# Changes to a minibinder against a hemerythrin-like domain-containing protein

The target is a hemerythrin-like domain-containing protein from Betaproteobacteria.

Target sequence: MRNPFSTETVGFDTPIAMLIACHDRVRHYAALLPKLAEHVSTHGADAEAARAAAAVLRYFDVAAPLHHQDEDDLLFPLLHERGDEALRGAIDELHAEHDVLGAQWQALRPALIALTEGRAATLGEDAARCFASDYPAHAAREELEVYPCVAVLLSTGELADIGRRMADHRSTQQVKK

Starting binder sequence: SSKKVEDLSDKELLALINFLEFELDDEDADEMREILEEGKTDPEKRKELHKKLAEADKKFRKKYQGQ

Predicted structure:
């Protein structure tokens, strides 16, 4: 029996708005990468580079995986089950893109770690630009093609359950920075 | 329609702190986690946490929910 009060958590009672907020932060942090690459090429691995690298690392190592987990575990399976052929196809492609974006991130990580330690590193400008372009395009497609189907395909109770489970994804203490 | 911050369990408060840390760039998150721990035995600290989180949650809802 589901707990009827789990649908009333503050901040987690509007899961689509919360997912869109994550996309705003993804856009913000991804856009820092090309700027950081340029900064390092002209100023080297200074304190500003270390701060920016630490912020970007923290977001894509911690928050971005939680966002993909919300979609992959909670939202996409329900929409895929109930959606038409076009929506299922879009979800399949977007789900696969999570792996591609993850691989792009892993390629960028070593240079960012070096920068946080004050070590000389070259952040690949093409890789930074591709990530800064690909991730926002991925997010925009979710906002245009997937999220609008939620009101048609999911009940209020199912959305409340998704919100509760998004909170569960975040209810353990995170590893220290 | 939503629960008030005062009605949230410690687990729910932690989840909200963790979400807002990244999604509003809330620089107070480490402080709020400390206050959460202290507020388990100190009602004034718990009240302080509730106030901080209610303000942060209101900012989030204003930005993304048009309140």
């Amino acid at each position: 029996m589901r707990n009827p009060f789990s649908t009333e958590t503050v901040g987690f009672d509007t899961p689509i708005a919360m997912l869109i907020a994550c996309h705003d932060r993804v856009r913000h942090y991804a856009a820092l990468l090309p700027k950081l690459a340029e900064h390092v090429s002209t100023h080297g691995a200074d304190a500003e580079a270390a701060r920016a690298a630490a912020a970007v690392l923290r977001y894509f190592d911690v928050a971005a995986p939680l966002h993909h987990q919300d979609e992959d575990d909670l939202l996409f399976p329900l929409l895929h089950e109930r959606g038409d052929e076009a929506l299922r196809g879009a979800i399949d492609e977007l789900h696969a893109e999570h792996d591609v974006l993850g691989a792009q991130w892993q390629a960028l990580r070593p240079a960012l770690i070096a920068l946080t330690e004050g070590r000389a590193a070259t952040l690949g400008e093409d890789a930074a630009r591709c990530f800064a372009s690909d991730y926002p395009a991925h997010a925009a497609r979710e906002e245009l093609e997937v999220y609008p189907c939620v009101a048609v395909l999911l009940s209020t109770g199912e959305l409340a359950d998704i919100g509760r489970r998004m909170a569960d994804h975040r209810s353990t203490q995170q590893v220290k920075k | 329609s939503s629960k008030k911050v005062e009605d949230l369990s410690d687990k729910e408060l932690l989840a909200l702190i963790n979400f807002l840390e990244f999604e509003l760039d809330d620089e107070d998150a480490d402080e709020m986690r400390e206050i959460l721990e202290e507020g388990k035995t100190d009602p004034e600290k718990r009240k302080e946490l509730h106030k901080k989180l209610a303000e942060a949650d209101k900012k989030f809802r204003k930005k993304y929910q048009g309140q």

All structures and outcomes described here were computed, and none was measured in an experiment.

## 1. K62E

The first candidate reversed the charge of Lys62, a residue in the binder's third helix with no stable contact to the target. The computed result was essentially unaltered binding. Glu62 also stayed clear of the target, which probably explains the tolerance. Binder Gln65 lost its hydrogen bond to target Thr14 at no evident cost, and the starting design remained the parent sequence.

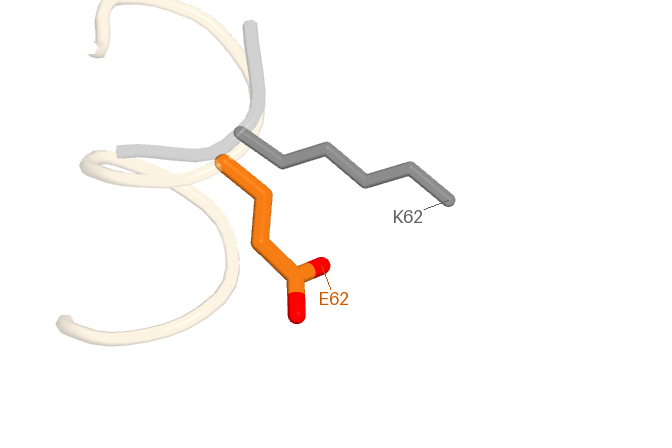
K62E, with no target residue near enough to draw; close-ups show the old side chain in gray, the new one in orange and target residues in blue. In every panel, a dashed line is a polar contact in that particular model; a bond that most other predictions lack is treated as absent in the text.

## 2. D7E

Asp7, in the binder's N-terminal loop, had no lasting partner on the target. Lengthening it to glutamate left predicted affinity about where it was. Glu7 found no partner either, and although binder Leu14 and Asn18 lost touch with target Thr172, that seemed to matter little. The change was not kept.

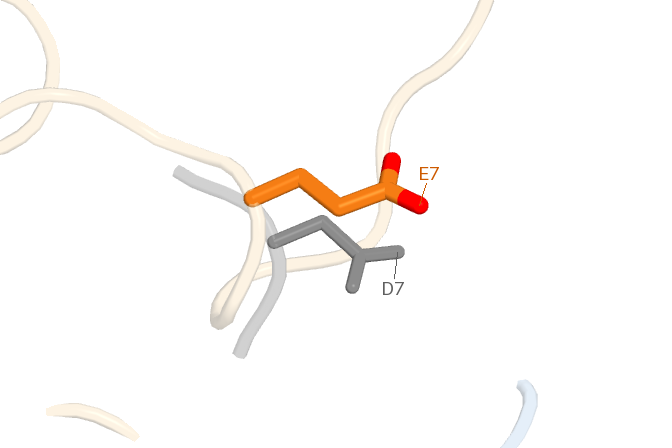
D7E, with no target residue close enough to be shown.

## 3. S2E

In the same loop, binder Ser2 only grazed target Glu8 and Asp13. With glutamate there, engagement was predicted to be preserved. Glu2 lay against target Thr7, while the contacts to target Thr172 again dropped away. A flexible chain end can presumably accommodate an extra charge even near acidic neighbors. The parent sequence kept serine.

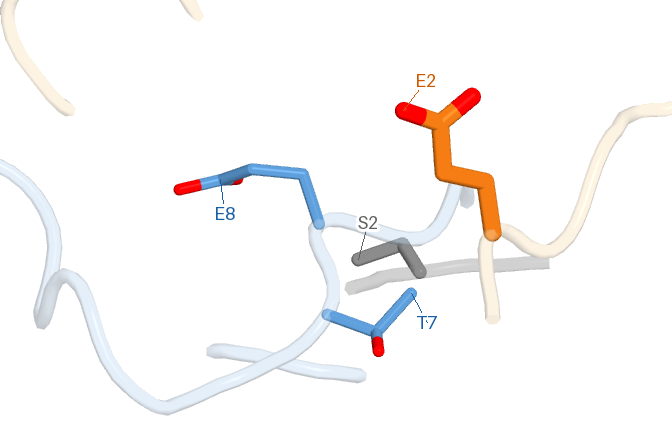
S2E near target Thr7 and Glu8, with the old binder superposed on the new pose.

## 4. E23K

Glu23, in the binder's first helix, rested against target Cys22 and Arg25. The E23K candidate performed worse than the parent sequence in the prediction. Lys23 reached target Met18, Ala21 and Cys22 but no longer touched Arg25. A positive charge probably suits neither that largely nonpolar patch nor the arginine beside it, and the change was dropped.

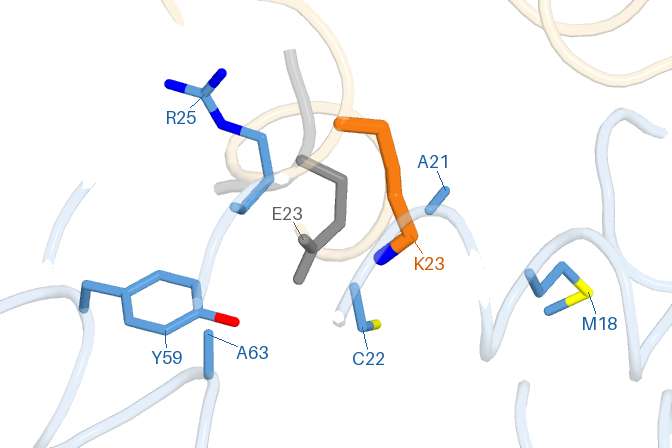
E23K among target Met18, Ala21, Cys22, Arg25 and Tyr59.

## 5. F22E

Next door, the ring of binder Phe22 nestled among target Arg58, Tyr59, Val62 and Ala63. Replacing it with glutamate gave weaker computed binding. Glu22 formed a salt bridge with target Arg170 and a backbone hydrogen bond to Arg25, but of the ring's partners it retained only Ala63. Binder Glu21 also stopped leaning on target Arg58. The new polar contacts apparently could not make up for the lost nonpolar burial, so phenylalanine stayed.

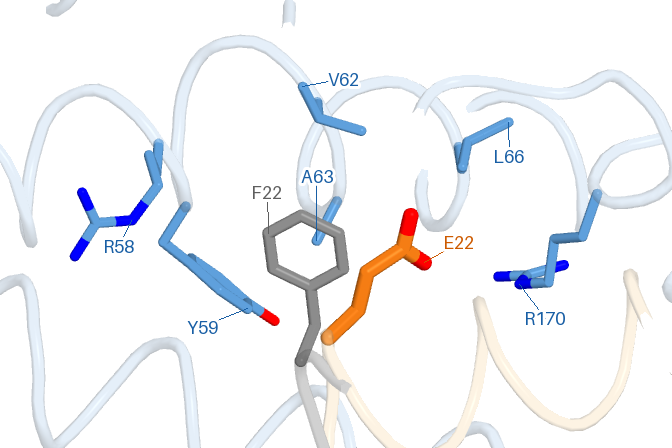
F22E with target Arg58, Tyr59, Val62, Ala63 and Arg170.

## 6. F22Y

This candidate added a hydroxyl to the same Phe22 ring, in its site between target Arg58, Tyr59, Val62 and Ala63. Predicted affinity was little affected. Tyr22 kept all of those partners, suggesting that the ring did the work and the hydroxyl was merely accommodated. The parent sequence stood.

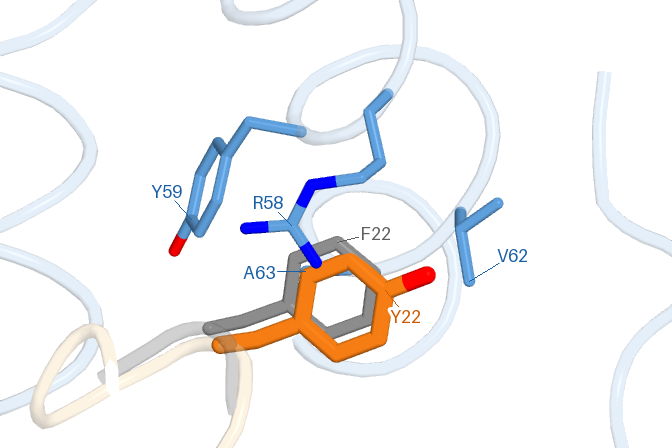
F22Y against target Arg58, Tyr59, Val62 and Ala63.

## 7. A15S

Ala15, in the binder's first helix, was tucked against target Phe12, Ala167, Arg170 and Ser171. With serine in its place, the binder was expected to engage about as well as before. Ser15 occupied much the same niche and hydrogen-bonded to the backbone of target Ala167 and Ser171. Those bonds may only have repaid the cost of taking a hydroxyl out of water. Alanine was retained.

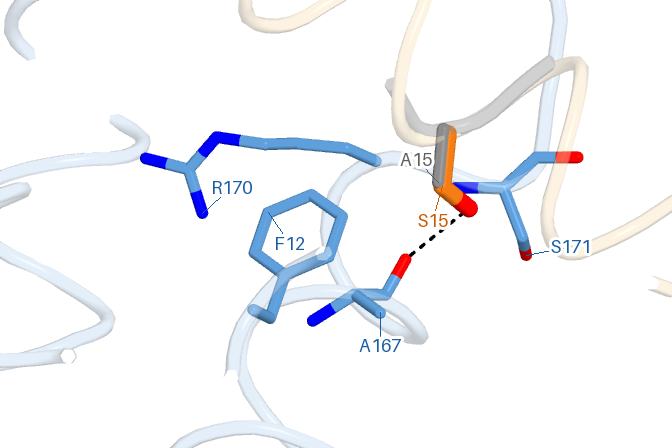
A15S surrounded by target Phe12, Ala167, Arg170 and Ser171.

## 8. L14V

Binder Leu14, one position earlier, touched target Thr172. The shorter valine performed on par with the parent sequence in the model. Val14 met target Ser171 instead, while binder Asn18 picked up target Val175 and binder Phe60 picked up target Ala17. This looked like an even exchange of peripheral contacts, and it was not carried forward.

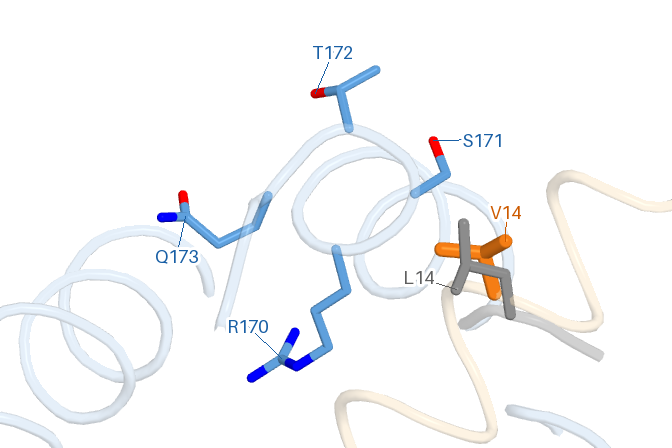
L14V beside target Arg170, Ser171, Thr172 and Gln173.

## 9. R61A

Arg61, in the binder's third helix, formed a salt bridge with target Asp13. Trimming it to alanine left computed binding much the same. Ala61 only brushed target Arg2, and the backbone of binder Lys3 gained a hydrogen bond to Asp13. Either that bond compensated or the salt bridge had been worth little, as is common for pairs exposed to water. Arginine remained in the parent sequence.

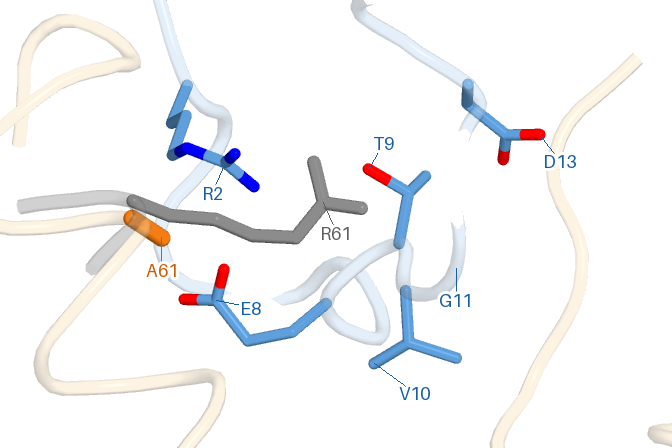
R61A near target Arg2, Val10, Gly11 and Asp13.

## 10. D57Y

A helical turn away, binder Asp57 touched target Val10 and hydrogen-bonded to the backbone of Gly11. Substituting tyrosine improved predicted affinity. Tyr57 kept both interactions, lay against Gly11 as well, and added a hydrogen bond to target Asp13. Binder Ser2 also settled against Asp13, while the Arg61 salt bridge disappeared.

The gain plausibly came from covering more of this target loop and replacing a negative charge near Asp13 with a hydrogen-bond donor. This candidate became the parent sequence.

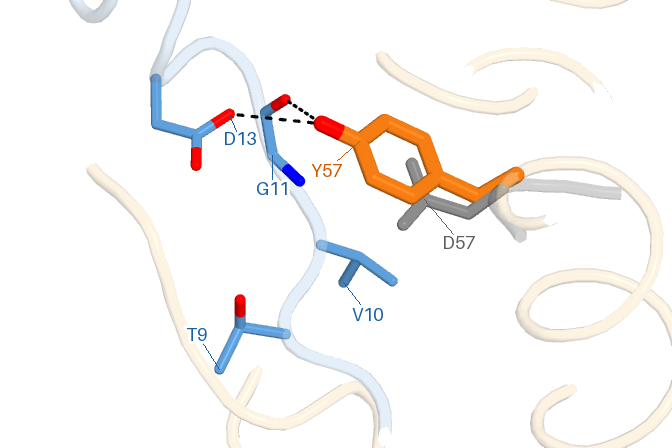
D57Y along target Thr9, Val10, Gly11 and Asp13.

## 11. F22I

On the new parent sequence, isoleucine replaced binder Phe22, whose ring contacted target Arg58, Tyr59, Val62 and Ala63. Engagement was predicted to be severely impaired. Ile22 lost Val62 and gained target Tyr29, and the binder shifted as a whole, pulling its Glu23 off target Cys22 and Arg25. Since tyrosine was tolerated here but glutamate and isoleucine were not, the site seems to need a flat aromatic shape, beyond simple hydrophobicity. The change was discarded.

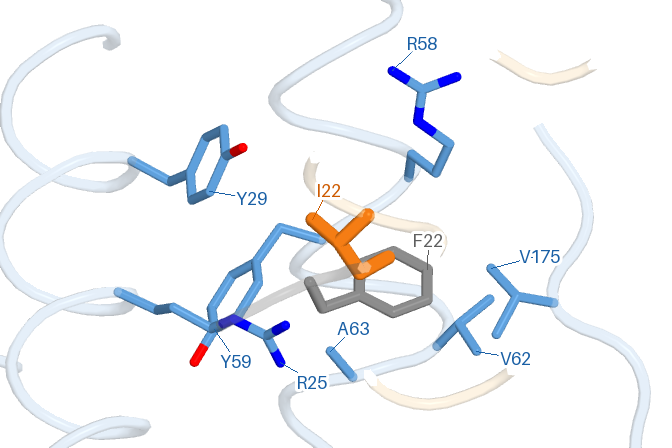
F22I with target Arg25, Tyr29, Arg58, Tyr59, Val62 and Ala63.

## 12. E23P

In the parent sequence, binder Glu23 now hydrogen-bonded to target Tyr59 as well as touching Cys22 and Arg25. The proline candidate fared worse in the prediction. Pro23 contacted target Met18, Ala21 and Cys22 but, like lysine, gave up Arg25, and it had no bond to Tyr59. Farther away, binder Tyr57 lost its bond to target Asp13. Proline lacks a backbone amide hydrogen and may have strained the helix, offsetting any benefit of a nonpolar side chain. It was not adopted.

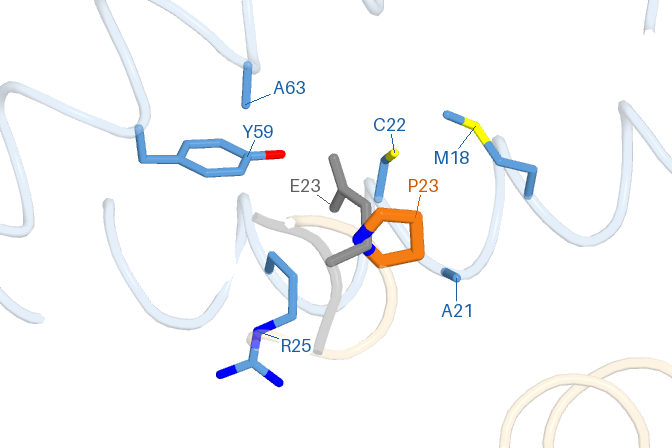
E23P among target Met18, Ala21, Cys22, Arg25 and Tyr59.

## 13. K3Y

Lys3, in the binder's N-terminal loop, made a main-chain hydrogen bond with the backbone of target Val10. Computed binding with tyrosine there was about the same. Tyr3 preserved the bond, as one would expect of an interaction that does not involve the side chain. Small contact shifts elsewhere appeared inconsequential, and lysine stayed.

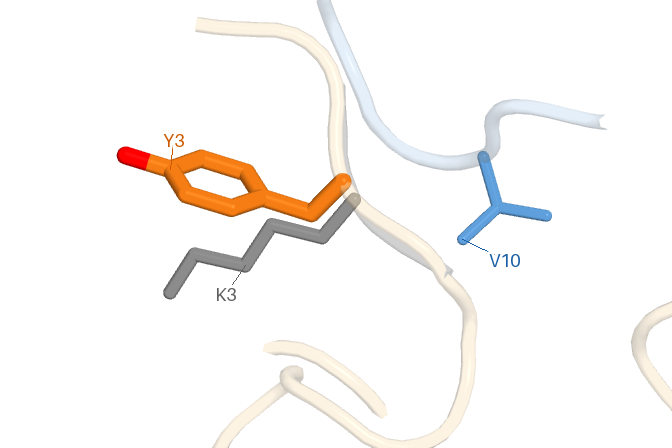
K3Y next to target Val10.

## 14. L16Y

Leu16, in the binder's first helix, sat against target Val10 and Phe12. Exchanging it for tyrosine weakened predicted affinity. Tyr16 kept those neighbors, added Gly11, and hydrogen-bonded to the backbone of Gly11 and Phe12. However, binder Ser2 and Tyr57 both lost their hold on target Asp13. The bulkier residue may have disturbed a loop that Tyr57 already engaged well, so extra local contacts did not mean a better design. Leucine was kept.

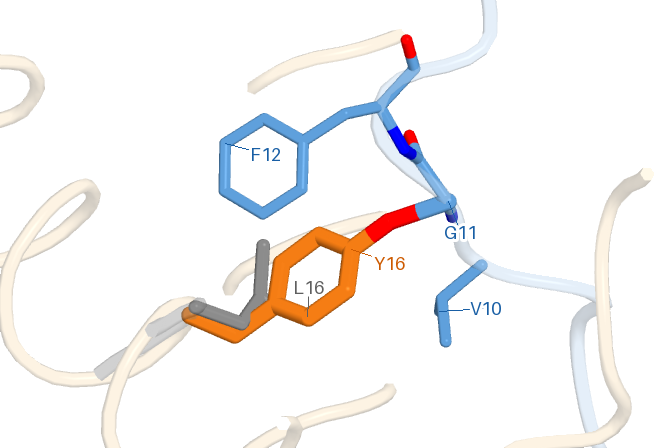
L16Y against target Val10, Gly11 and Phe12.

## 15. E23Y

Tyrosine was next placed at binder position 23, where glutamate touched target Cys22 and Arg25 and bonded to Tyr59. The modelled interaction was likely to be preserved at about the same strength. Tyr23 lay across target Ala21, Cys22 and Arg25 and hydrogen-bonded to the backbone of Ala21 and Cys22, while the backbone of binder Phe22 gained a bond to Arg25. Losses apparently balanced these gains: binder Lys11, Leu16 and Asp25 parted from target Ser171, Phe12 and Tyr29, respectively. The parent sequence was unchanged.

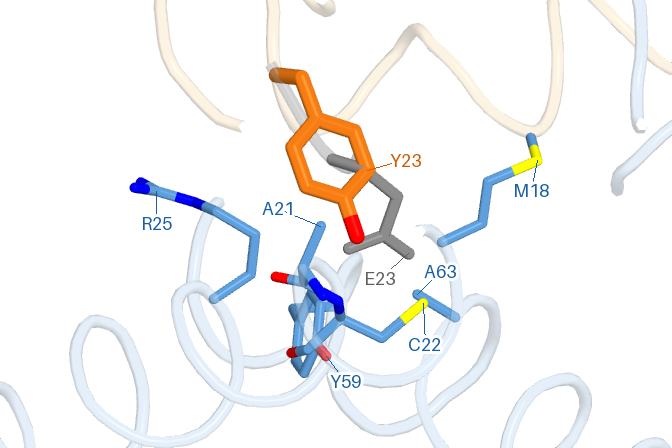
E23Y with target Ala21, Cys22, Arg25 and Tyr59.

## 16. E23M

This candidate put methionine in place of the same Glu23, beside target Cys22, Arg25 and Tyr59. It outperformed the parent sequence in the prediction. Met23 spanned target Ala21, Cys22 and Arg25, and the Phe22 backbone again bonded to Arg25. The same contacts were lost elsewhere as with tyrosine, and binder Lys63 came close to the like charge of target Arg25.

The contacts alone do not explain why methionine did better than tyrosine. Perhaps its flexible, uncharged chain fitted the patch more comfortably than a rigid ring, while keeping the Arg25 contact that lysine and proline had lost. E23M joined D57Y in the parent sequence.

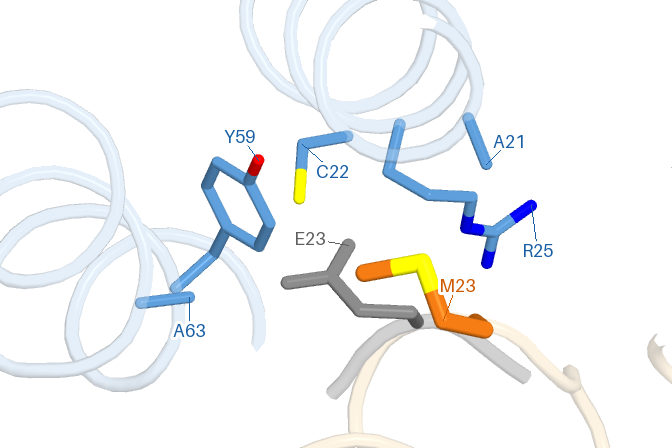
E23M against target Ala21, Cys22 and Arg25, with Tyr59 and Ala63 nearby.

## 17. Q65L

Gln65, in the binder's third helix, hydrogen-bonded to target Thr14 and touched Ala17. Leucine there gave weaker computed binding. Leu65 still met Thr14 but could not hydrogen-bond to it, and Ala17 was lost. Binder Met23 also slipped off target Arg25, and binder Tyr57 lost its bond to target Asp13. Because the Thr14 bond had vanished harmlessly with K62E, these wider losses may have mattered as much as the local one. Glutamine was retained.

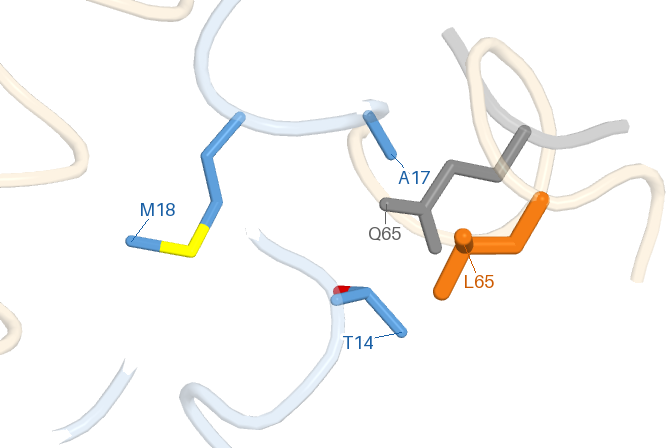
Q65L near target Thr14, Ala17 and Met18.

## The final design and what the target favors

The best design carried D57Y and E23M. It was predicted to bind far better than the starting design, with a confidently modelled interface.

Final binder sequence: SSKKVEDLSDKELLALINFLEFMLDDEDADEMREILEEGKTDPEKRKELHKKLAEAYKKFRKKYQGQ

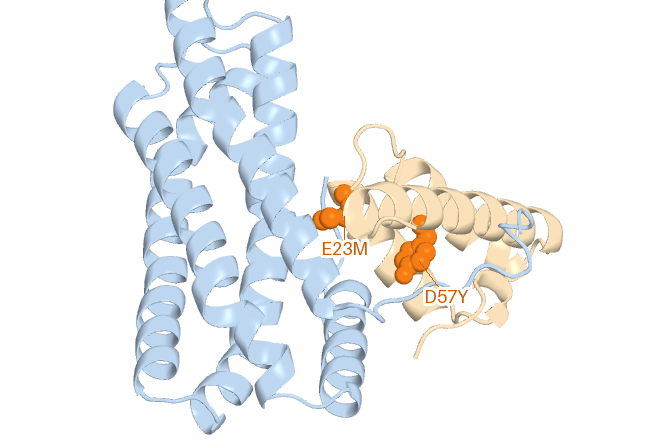
The final complex, with the target in pale blue, the binder in pale orange and the changed side chains, Met23 and Tyr57, as orange spheres.

The predictions favor an aromatic ring at binder position 22, against target Arg58, Tyr59, Val62 and Ala63. At 23 they favor a flexible nonpolar chain such as methionine, reaching target Ala21, Cys22 and Arg25. At 57 they favor tyrosine, which covered target Val10 and Gly11 and hydrogen-bonded to Asp13. Small residues suited position 15, leucine suited 16, and glutamine suited 65. Binder Phe19, Phe60 and Tyr64 together covered a surface including target Phe12, Met18 and Ala21, but were never varied, so their importance is inferred from the structure alone.

The changes to avoid, on these predictions, are glutamate or isoleucine at 22, lysine or proline at 23, tyrosine at 16 and leucine at 65. Binder positions 2, 3, 7, 14, 61 and 62 tolerated the changes tried without benefiting. Overall, the models favored well-fitted, uncharged side chains at the main contact sites, and an added salt bridge or hydrogen bond did not help when it came at the expense of neighboring contacts.